# Editing an antibody Fv against a peptidase C39-like protein

The target is a peptidase C39-like domain-containing protein from Alphaproteobacteria, or possibly one domain of it.

Target sequence: MTALRFSLADVEVAHDKWGANCGPAALAAVCGLTLDQVRSHLNGFTAKGYTNPTMMFRALDSLGVAWQRRSDSRWPDHGLARIQWEGPWTAPGVPIRARYRHTHWVGSWHSSRNGVGIFDVNAMNSGGWIALRDWERITVPWILQECVPRASGTWHITHAIEVP

Starting Fv, numbered sequentially along each chain: VH: QVQLVQSGAEVQKPGASVKVSCKASGYTFTKNAINWVRQATGQGLEWMGWMLPINGVAGYAQKFQGRVTLTRNTSISTAYMELTSLRSEDTAVYYCATTDRSLEPRERPFAYWGQGTLVTVSS VL: DIQLTQSPSSLSASVGDSVTITCRASQGISSRLAWYQQRPGKVPEVLIYAASNLQSGVPSRFSGSGSGTDFTLTISSLQPEDVATYYCQKSGGYFYTFGQGTRLEIK

Here is the predicted structure of the unmutated complex.
């Protein structure tokens, strides 16, 4: 697990300056980079305000970072995970594009002693990296209440990306 | 009109518990977090924690972890703060508060406050 | 956790004066700071959010400025009703914190 190269202060400034959010922050955390360093590899982010999976894959390639998408939905040993928040937009028969606004990027790291750790930009007051249990019990409910109106309360991993 | 109406003043002995209620009206109760703040006489404001009415999950300031429990009853739009193992320094006015969701989550101050509940802890 | 330190702890000024109160954050918080007024015997009320935005209904003699770690609340042309304790707060996000307060009195 790479120590963060950015602080809560850096996140606040980057958010105000160019809209940095969960995608850029997770990429920076996993790759051991500053927010400014990942910004230049996320071309189109400033105009869009989001990071889709294609943009994330291209950023990893542009950084020269080895990566492999997992074929299952398990947490990466070290890498990135894209979370789908569930709700009316994930109901049967709803067009898949309706889901794109309700996704989230995190980092994950697995230690044989401590289990899965999650980086979430919303946890920067706690250092960014938190235990999976705390992420599931506290951080996720807070995100859904505050940021995802009409969320059902469940979620799943859509992309799990190993970054050795 | 958003309103938060709290239960009345309480007098308790050291070691006891107190439970303060906060009834919300004028908005959809499950859509806003409820925050709790206390203020000892002549002292500053201390944030205690938030509670999410939709599912009852709560987060606590470190100082209060283990002694405070934040809960709710959605059928009557009421939040609760329970503080256990009371000490004389817990004598304070306890407030519930909520935010204005029209602002971004990173900018939300406590826009709406209950009237406060005085809890006095004395032997 | 983020700590907020206000200065001064108290001050005394005359009607018509301009006063400033500062708030220093232990870490950069960009503009995520709110100011509250608590008049004697009343509940706290928002004055300023996001460092510099006036809350609806707040008189224009109140203004906020700053970003990062250093923030200022200014009250121009002090009025008798401005007797209060003023608090800064790191607003929004996952956890909140308040400054210790600044008591303002009228001479």
């Amino acid at each position: 697990m790479t120590a963060l190269r950015f602080s809560l202060a850096d996140v606040e400034v980057a958010h105000d300056k160019w809209g940095a959010n969960c995608g850029p922050a997770a990429l920076a955390a996993v790759c051991g980079l500053t927010l400014d360093q990942v910004r230049s590899h996320l071309n189109g982010f400033t105009a869009k305000g989001y990071t889709n999976p294609t943009m994330m894959f291209r950023a990893l390639d542009s950084l020269g970072v080895a990566w492999q998408r997992r074929s299952d939905s398990r947490w990466p040993d070290h890498g990135l995970a894209r979370i789908q928040w569930e709700g009316p937009w994930t109901a049967p028969g709803v067009p898949i594009r309706a889901r794109y606004r309700h996704t989230h990027w995190v980092g994950s790291w697995h230690s044989s002693r401590n289990g899965v750790g999650i980086f979430d930009v919303n946890a920067m007051n706690s250092g960014g990296w938190i235990a999976l249990r705390d992420w599931e019990r506290i951080t996720v409910p807070w995100i859904l209440q505050e940021c995802v109106p009409r969320a059902s309360g469940t979620w799943h991993i859509t992309h799990a990306i190993e970054v050795p | 009109q958003v309103q938060l109406v709290q239960s009345g003043a309480e007098v308790q002995k050291p070691g006891a518990s107190v439970k303060v209620s906060c009834k919300a009206s004028g908005y959809t109760f499950t859509k806003n977090a409820i925050n709790w703040v206390r203020q000892a006489t002549g002292q500053g404001l201390e944030w205690m924690g938030w509670m999410l009415p939709i599912n009852g999950v709560a987060g606590y300031a470190q100082k209060f972890q283990g002694r405070v429990t934040l809960t709710r009853n959605t059928s009557i739009s009421t939040a609760y703060m329970e503080l256990t193992s009371l000490r004389s320094e817990d004598t304070a006015v306890y407030y519930c508060a909520t935010t204005d969701r029209s602002l971004e989550p990173r900018e939300r101050p406590f826009a709406y406050w209950g009237q406060g509940t005085l809890v006095t802890v004395s032997s | 956790d983020i700590q907020l330190t206000q200065s001064p702890s108290s001050l005394s000024a005359s009607v018509g004066d301009s006063v400033t109160i500062t708030c220093r954050a232990s870490q950069g918080i960009s503009s995520r700071l709110a100011w509250y007024q608590q008049r004697p015997g009343k509940v706290p009320e928002v004055l300023i959010y996001a460092a510099s935005n006036l809350q609806s209904g707040v008189p224009s003699r109140f203004s906020g400025s700053g970003s990062g770690t250093d923030f200022t609340l200014t009250i121009s042309s002090l009025q008798p009703e401005d007797v209060a304790t003023y608090y800064c707060q790191k607003s929004g996000g996952y956890f909140y914190t308040f400054g210790q307060g600044t008591r303002l009195e009228i001479k």

Nothing here was tested at the bench: every structure and every change in binding is a computed prediction.

## Step 1: Heavy-chain Leu52Val and light-chain Gly28Gln

Heavy-chain Leu52, in CDR-H2, rests against the target's Pro141 and Gln145, while light-chain Gly28, in CDR-L1, just grazes the target's Leu8 and Ala9. With both edited, predicted affinity falls sharply, and the starting design remains the incumbent.

The complex cannot be modelled reliably, so there are no new contacts to interpret. Valine may be too short to replace leucine, but the two edits cannot be judged separately.

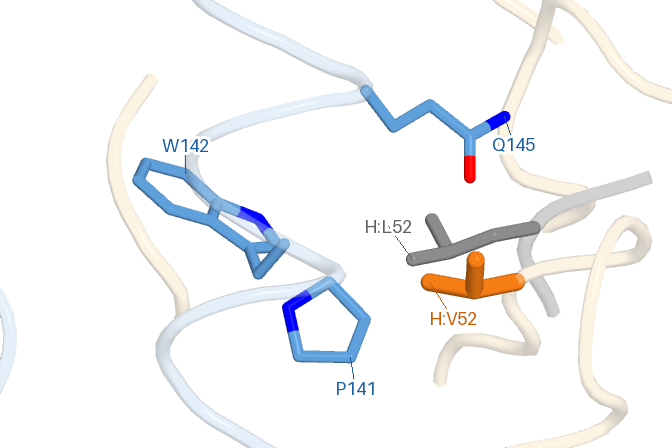
Heavy-chain Leu52Val by the target's Pro141, Trp142 and Gln145, with the old side chain gray, the new one orange and target residues blue. The close-ups each come from a single predicted structure, whose polar contacts are dashed; the text counts only contacts that most of the models share.

## Step 2: Heavy-chain Pro53Gly and Ile54Gln

These CDR-H2 neighbors both make only glancing contact with the target's Gln145. The double edit is expected to be a stronger binder and becomes the incumbent.

Both new residues hydrogen-bond to Gln145 through their backbones. Heavy-chain Asn32 does too, while Thr30 and Lys31 lose their bonds to it. On the same chain, Leu52 gains contact with the target's Trp142, and Arg101 forms a salt bridge with the target's Glu146. Replacing proline frees a backbone NH and loosens the loop, which may help it settle around Gln145, though the credit belongs to the pair.

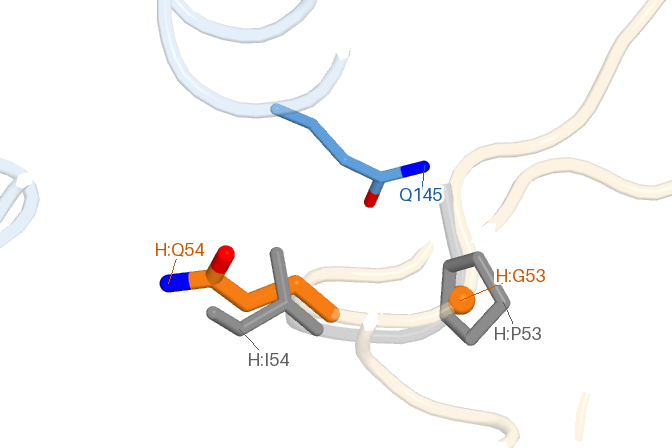
Heavy-chain Pro53Gly and Ile54Gln beside the target's Gln145.

## Step 3: Heavy-chain Lys31Ile

Lys31, in CDR-H1, now only brushes the target's Gln145. Predicted affinity is essentially unchanged with isoleucine, and the incumbent stays.

Ile31 is just as peripheral, and elsewhere heavy-chain Arg106 loses a hydrogen bond to the target's His15. Since a charged side chain and a hydrophobic one do about equally well, this position probably contributes little.

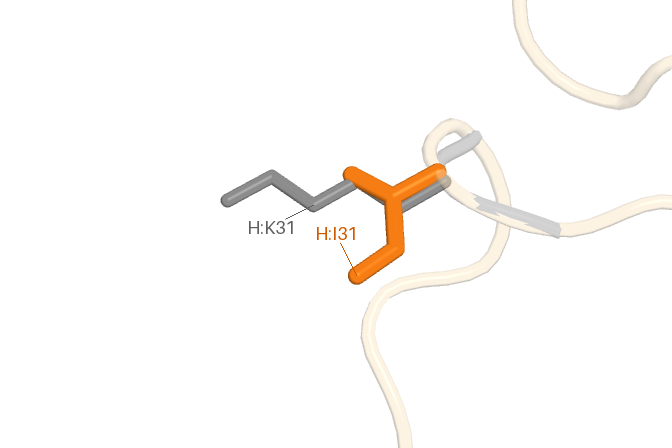
Heavy-chain Lys31Ile, with no target residue near enough to be drawn.

## Step 4: Heavy-chain Ala58Phe

Ala58 sits in CDR-H2, at the very edge of contact with the target's Ile138. The phenylalanine version is expected to be a weaker binder and is dropped.

The ring gets no better purchase on Ile138. Heavy-chain Gly53 and Gln54 lose their backbone bonds to the target's Gln145, and light-chain Tyr94 trades the target's Ile138 for its Asn122. The extra bulk seems to disturb the loop while adding no interface.

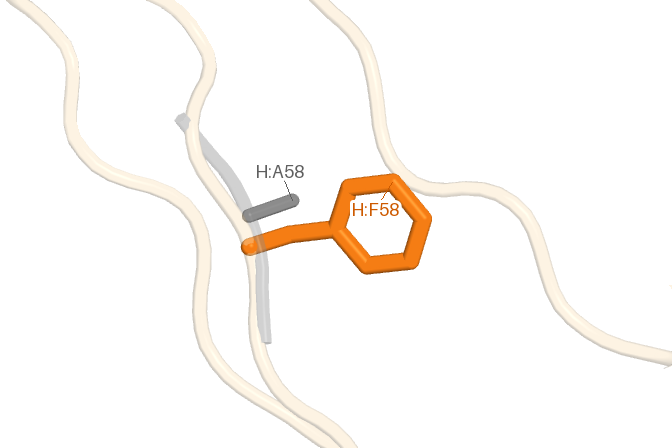
Heavy-chain Ala58Phe, with no target residue within drawing range.

## Step 5: Heavy-chain Asn55Val

Asn55, also in CDR-H2, lightly touches the target's Pro141. Putting valine here brings a large decrease in predicted affinity, so the incumbent holds.

Val55 skims the target's Pro141 and Gln145, and light-chain Tyr94 comes off the target's Ile138. These small changes do not explain the loss. Asparagine can adopt turn conformations that beta-branched valine resists, so loop shape is one possible cause.

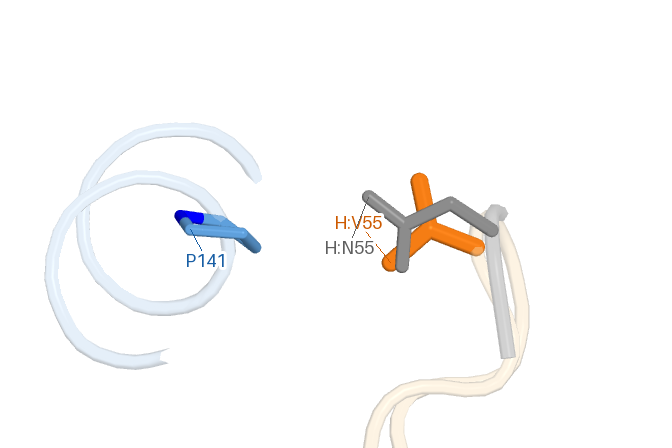
Heavy-chain Asn55Val near the target's Pro141.

## Step 6: Heavy-chain Arg101Lys

Arg101, in CDR-H3, hydrogen-bonds to the backbone of the target's Gln145 and lies against its Glu146, forming a salt bridge. With lysine, predicted affinity increases, and this design takes over as the incumbent.

Lys101 keeps the hydrogen bond and the salt bridge but no longer packs against Glu146, and light-chain Tyr94 loses contact with the target's Ile138. The contacts offer no clear reason for the gain. Perhaps the smaller amine delivers the same charge with an easier fit.

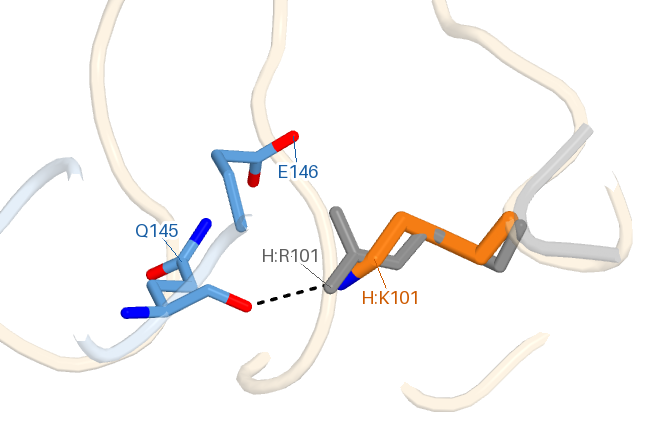
Heavy-chain Arg101Lys with the target's Gln145 and Glu146.

## Step 7: Heavy-chain Arg106Phe

In the incumbent, Arg106 of CDR-H3 leans on the target's His15, hydrogen-bonds to it and forms a salt bridge with the target's Asp16. Predicted affinity decreases with phenylalanine, and the edit is discarded.

Phe106 finds no lasting partner, and light-chain Ile2 slips off the target's Leu8. This face of the target's N-terminal helix is polar and acidic, so it likely suits a long cation better than a neutral ring.

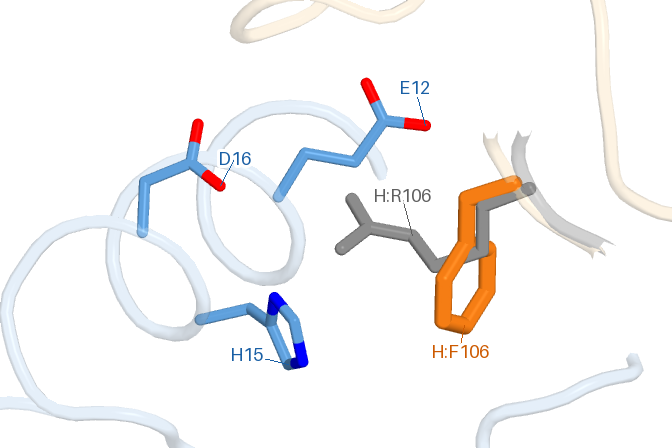
Heavy-chain Arg106Phe facing the target's Glu12, His15 and Asp16.

## Step 8: Heavy-chain Ala58Ile

Ala58 still makes only marginal contact with the target's Ile138. Isoleucine is expected to give a weaker binder, so alanine stays.

Ile58 is equally marginal, and no other contact changes to account for the result. Taken with step 4, this suggests that hydrophobic bulk at this position costs something in the loop without reaching the target usefully.

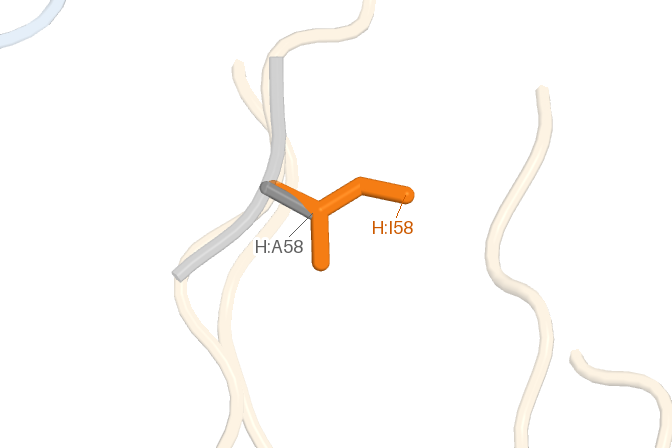
Heavy-chain Ala58Ile, with no target residue close enough to show.

## Step 9: Light-chain Ser30Asp

Ser30, in CDR-L1, sits against the target's Glu12 and hydrogen-bonds to its Asp16. The aspartate variant is expected to be a much weaker binder and is not kept.

Asp30 touches both acidic residues, but the hydrogen bond is gone and its carboxylate lies close to that of Asp16. Exchanging a hydroxyl donor for a repelling charge is the likely cause.

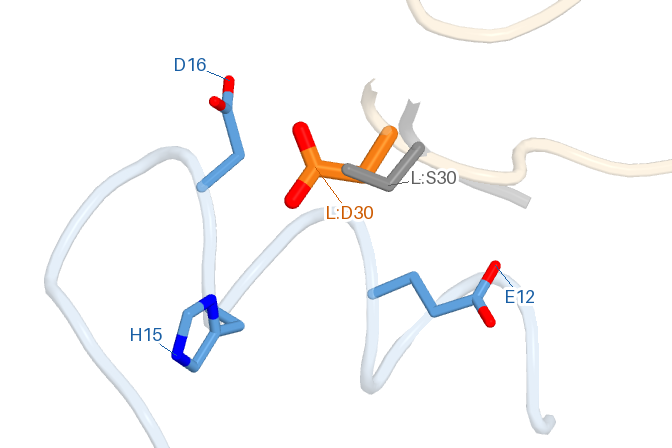
Light-chain Ser30Asp beside the target's Glu12, His15 and Asp16.

## Step 10: Heavy-chain Leu52Met

Leu52 nestles against the target's Pro141, Trp142 and Gln145. Methionine lowers predicted affinity steeply, leaving the incumbent in place.

Met52 keeps the target's Trp142 and Gln145 but loses Pro141, and heavy-chain Lys101 loses its salt bridge to the target's Glu146. Light-chain Gly93 gains a backbone bond to Trp142 and light-chain Tyr94 regains the target's Ile138, evidently without compensating. A flexible, unbranched side chain may seat the loop less firmly than leucine does.

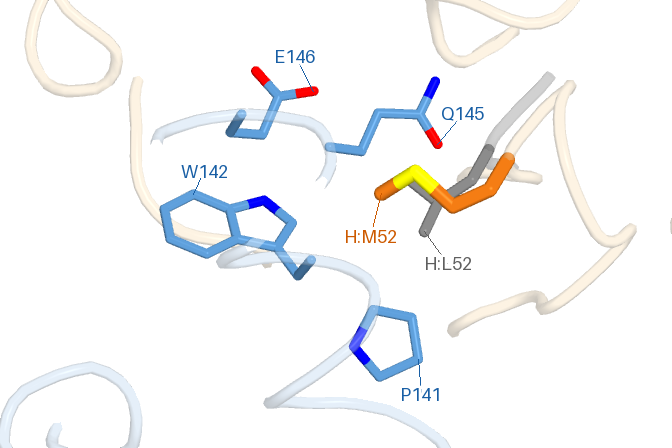
Heavy-chain Leu52Met among the target's Pro141, Trp142, Gln145 and Glu146.

## Step 11: Light-chain Gly28Tyr

Gly28 has no side chain and only skirts the target's Ala9 and Glu12. Predicted affinity increases greatly with tyrosine, making this the new incumbent.

Tyr28 lies across the target's Glu12 and Val13 and hydrogen-bonds to its Asp16, while light-chain Ile2 gives up the target's Leu8. Tyrosine plausibly suits this helix because its ring covers previously unused surface while its hydroxyl can donate to a carboxylate.

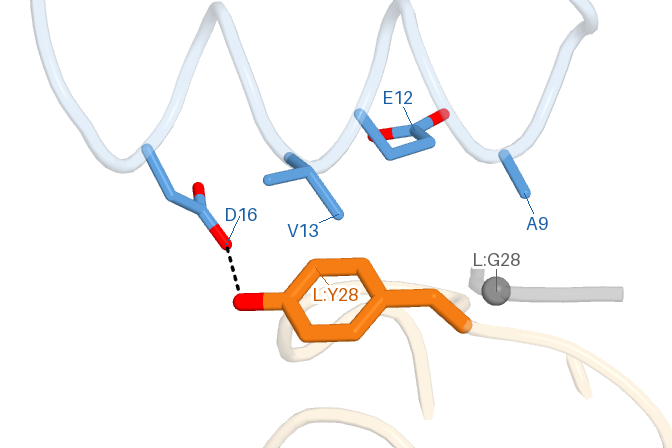
Light-chain Gly28Tyr along the target's Ala9, Glu12, Val13 and Asp16.

## Step 12: Light-chain Tyr28Arg and Tyr94Asn

Tyr28 engages the target's Glu12, Val13 and Asp16, and Tyr94, in CDR-L3, rests on the target's Trp142. Together the edits are expected to make a weaker binder, and neither is carried forward.

Arg28 keeps only Val13, forming no salt bridge despite the nearby acids. Asn94 stays against Trp142 and adds a hydrogen bond to the backbone of the target's Asn122. The lost contacts point toward position 28, but this step alone cannot separate the edits.

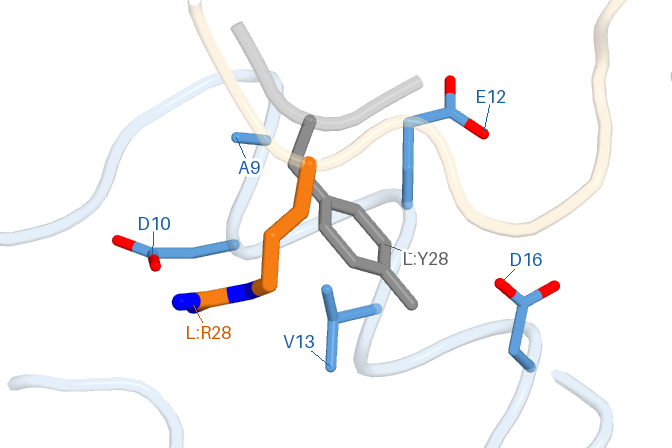
Light-chain Tyr28Arg near the target's Ala9, Asp10, Glu12, Val13 and Asp16.

## Step 13: Heavy-chain Gly53Asp and light-chain Ser30Tyr

Heavy-chain Gly53 makes a backbone hydrogen bond to the target's Gln145, and light-chain Ser30 hydrogen-bonds to the target's Asp16. A large drop in predicted affinity follows the double edit, and the incumbent stands.

Both bonds disappear: Asp53 hardly reaches Gln145, and Tyr30 merely presses against Asp16. Light-chain Tyr28 also loses the target's Glu12 and its bond to Asp16, and heavy-chain Arg106 loses the salt bridge it makes to Glu12 in the incumbent. The new ring may crowd Tyr28, and aspartate may strain CDR-H2. Either or both could be responsible.

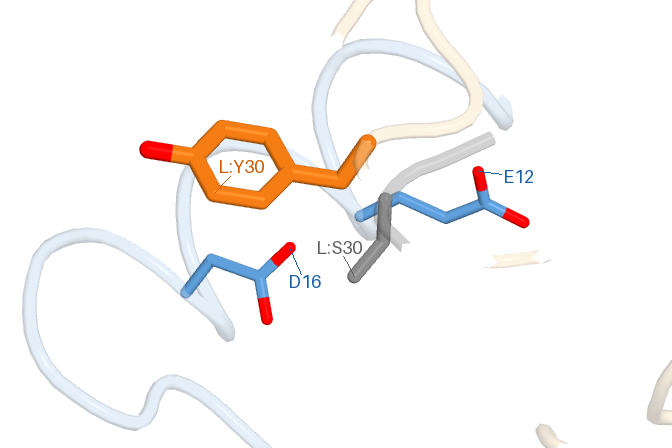
Light-chain Ser30Tyr by the target's Glu12 and Asp16.

## Step 14: Heavy-chain Arg108Asn

Arg108, in CDR-H3, holds the target's Glu146 through a salt bridge and a hydrogen bond to its backbone. With asparagine, predicted affinity decreases, so arginine is retained.

Asn108 makes no persistent contact with the target, and heavy-chain Pro105 lifts off the target's Cys147. Asparagine probably lacks both the reach and the charge to anchor the loop here.

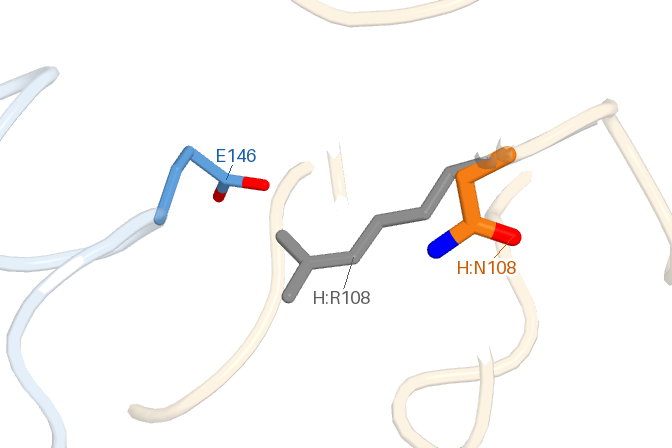
Heavy-chain Arg108Asn opposite the target's Glu146.

## Step 15: Heavy-chain Leu52Met

This edit returns, now alongside light-chain Tyr28, with Leu52 still touching the target's Pro141, Trp142 and Gln145. The result is expected to be a weaker binder and is set aside.

This time Met52 keeps all of leucine's partners, and light-chain Tyr94 picks up the target's Thr139. However, heavy-chain Asn32 and Gln54 lose their backbone bonds to Gln145, and heavy-chain Val57 loses Pro141. The details differ from step 10, but both results suggest that leucine's shape helps position the surrounding residues.

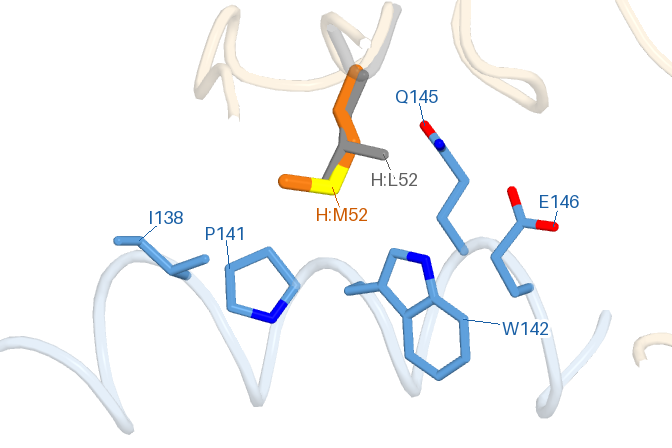
Heavy-chain Leu52Met with the target's Ile138, Pro141, Trp142, Gln145 and Glu146.

## Step 16: Light-chain Tyr28Phe and Phe95Ser

Tyr28 covers the target's Glu12 and Val13 and bonds to its Asp16, while Phe95, in CDR-L3, contacts Asn125 in a target loop. This pair is expected to be a far weaker binder, and the incumbent is unchanged.

Phe28 touches the same helix residues but has no hydroxyl for Asp16, and Ser95 scarcely reaches Asn125. Both the missing hydrogen bond and the missing ring at position 95 may matter, and their shares are unknown.

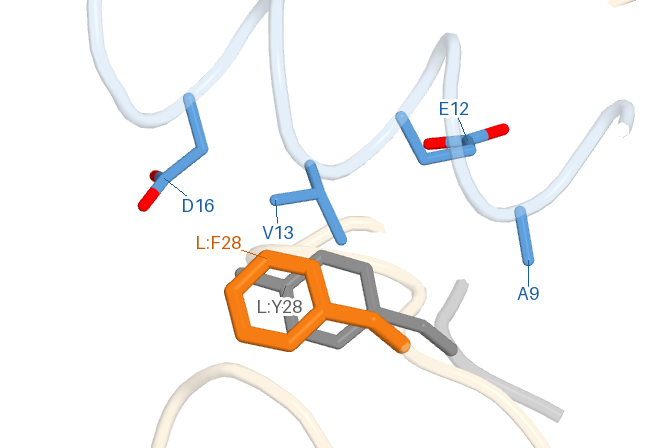
Light-chain Tyr28Phe over the target's Ala9, Glu12, Val13 and Asp16.

## Step 17: Light-chain Tyr28Arg

Here arginine alone replaces Tyr28, the partner of the target's Glu12, Val13 and Asp16. Predicted affinity decreases sharply, and tyrosine stays.

Arg28 lies against the target's Ala9 and Val13 and again pairs with neither acid. Light-chain Ser30 gains the target's Glu12 and light-chain Tyr94 gains its Thr139, without making up the loss. Fit appears to matter more than charge at position 28. The milder drop in step 12 hints that Tyr94Asn softened the loss there, although that edit is never tried alone.

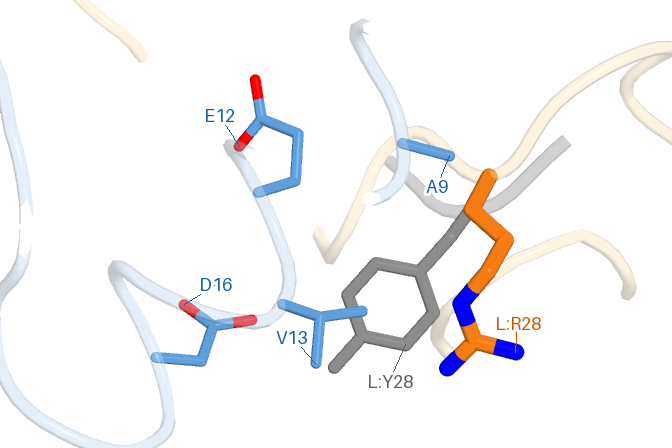
Light-chain Tyr28Arg next to the target's Ala9, Glu12, Val13 and Asp16.

## The best design

The incumbent from step 11 is the best overall, carrying heavy-chain Pro53Gly, Ile54Gln and Arg101Lys plus light-chain Gly28Tyr. Its interface is modelled with confidence, and it is expected to be a much stronger binder than the starting Fv.

Final sequence: VH: QVQLVQSGAEVQKPGASVKVSCKASGYTFTKNAINWVRQATGQGLEWMGWMLGQNGVAGYAQKFQGRVTLTRNTSISTAYMELTSLRSEDTAVYYCATTDKSLEPRERPFAYWGQGTLVTVSS VL: DIQLTQSPSSLSASVGDSVTITCRASQYISSRLAWYQQRPGKVPEVLIYAASNLQSGVPSRFSGSGSGTDFTLTISSLQPEDVATYYCQKSGGYFYTFGQGTRLEIK

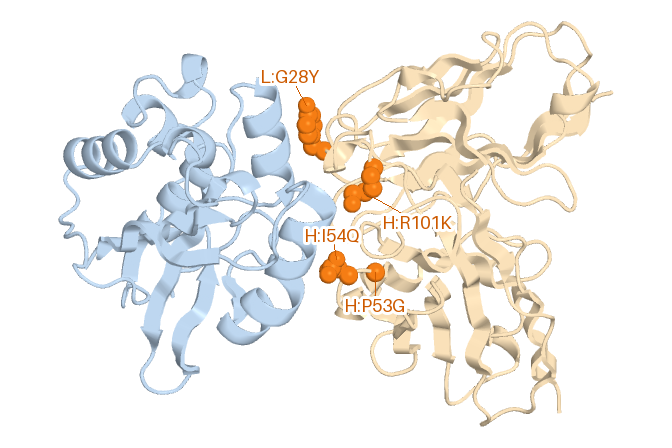
The whole final complex, with the target pale blue, the binder pale orange and side chains that differ from the start as orange spheres.

## What this target wants from a binder

The predictions favor gripping two helical patches. On the target's Glu12, Val13, His15 and Asp16 patch, they favor tyrosine at light-chain 28, a small hydrogen-bond donor at light-chain 30 and arginine at heavy-chain 106. Light-chain Arg32 also pairs with Glu12, though it is never varied. An added acid beside Asp16 is disfavored, and a positive charge is no substitute for the tyrosine.

On the patch running from the target's Ile138 to Cys147, they favor leucine at heavy-chain 52, flanked by the unvaried Trp50 and Val57. They also favor heavy-chain Gly53 and Gln54 as a pair, offering backbone hydrogen bonds to the target's Gln145. The target's Glu146 is best served by long cations, with lysine at heavy-chain 101 and arginine at 108.

The changes to avoid are mostly those that remove a bond to these acids or unsettle CDR-H2. In that loop, methionine at 52, valine at 55 and hydrophobic bulk at 58 all lower predicted affinity.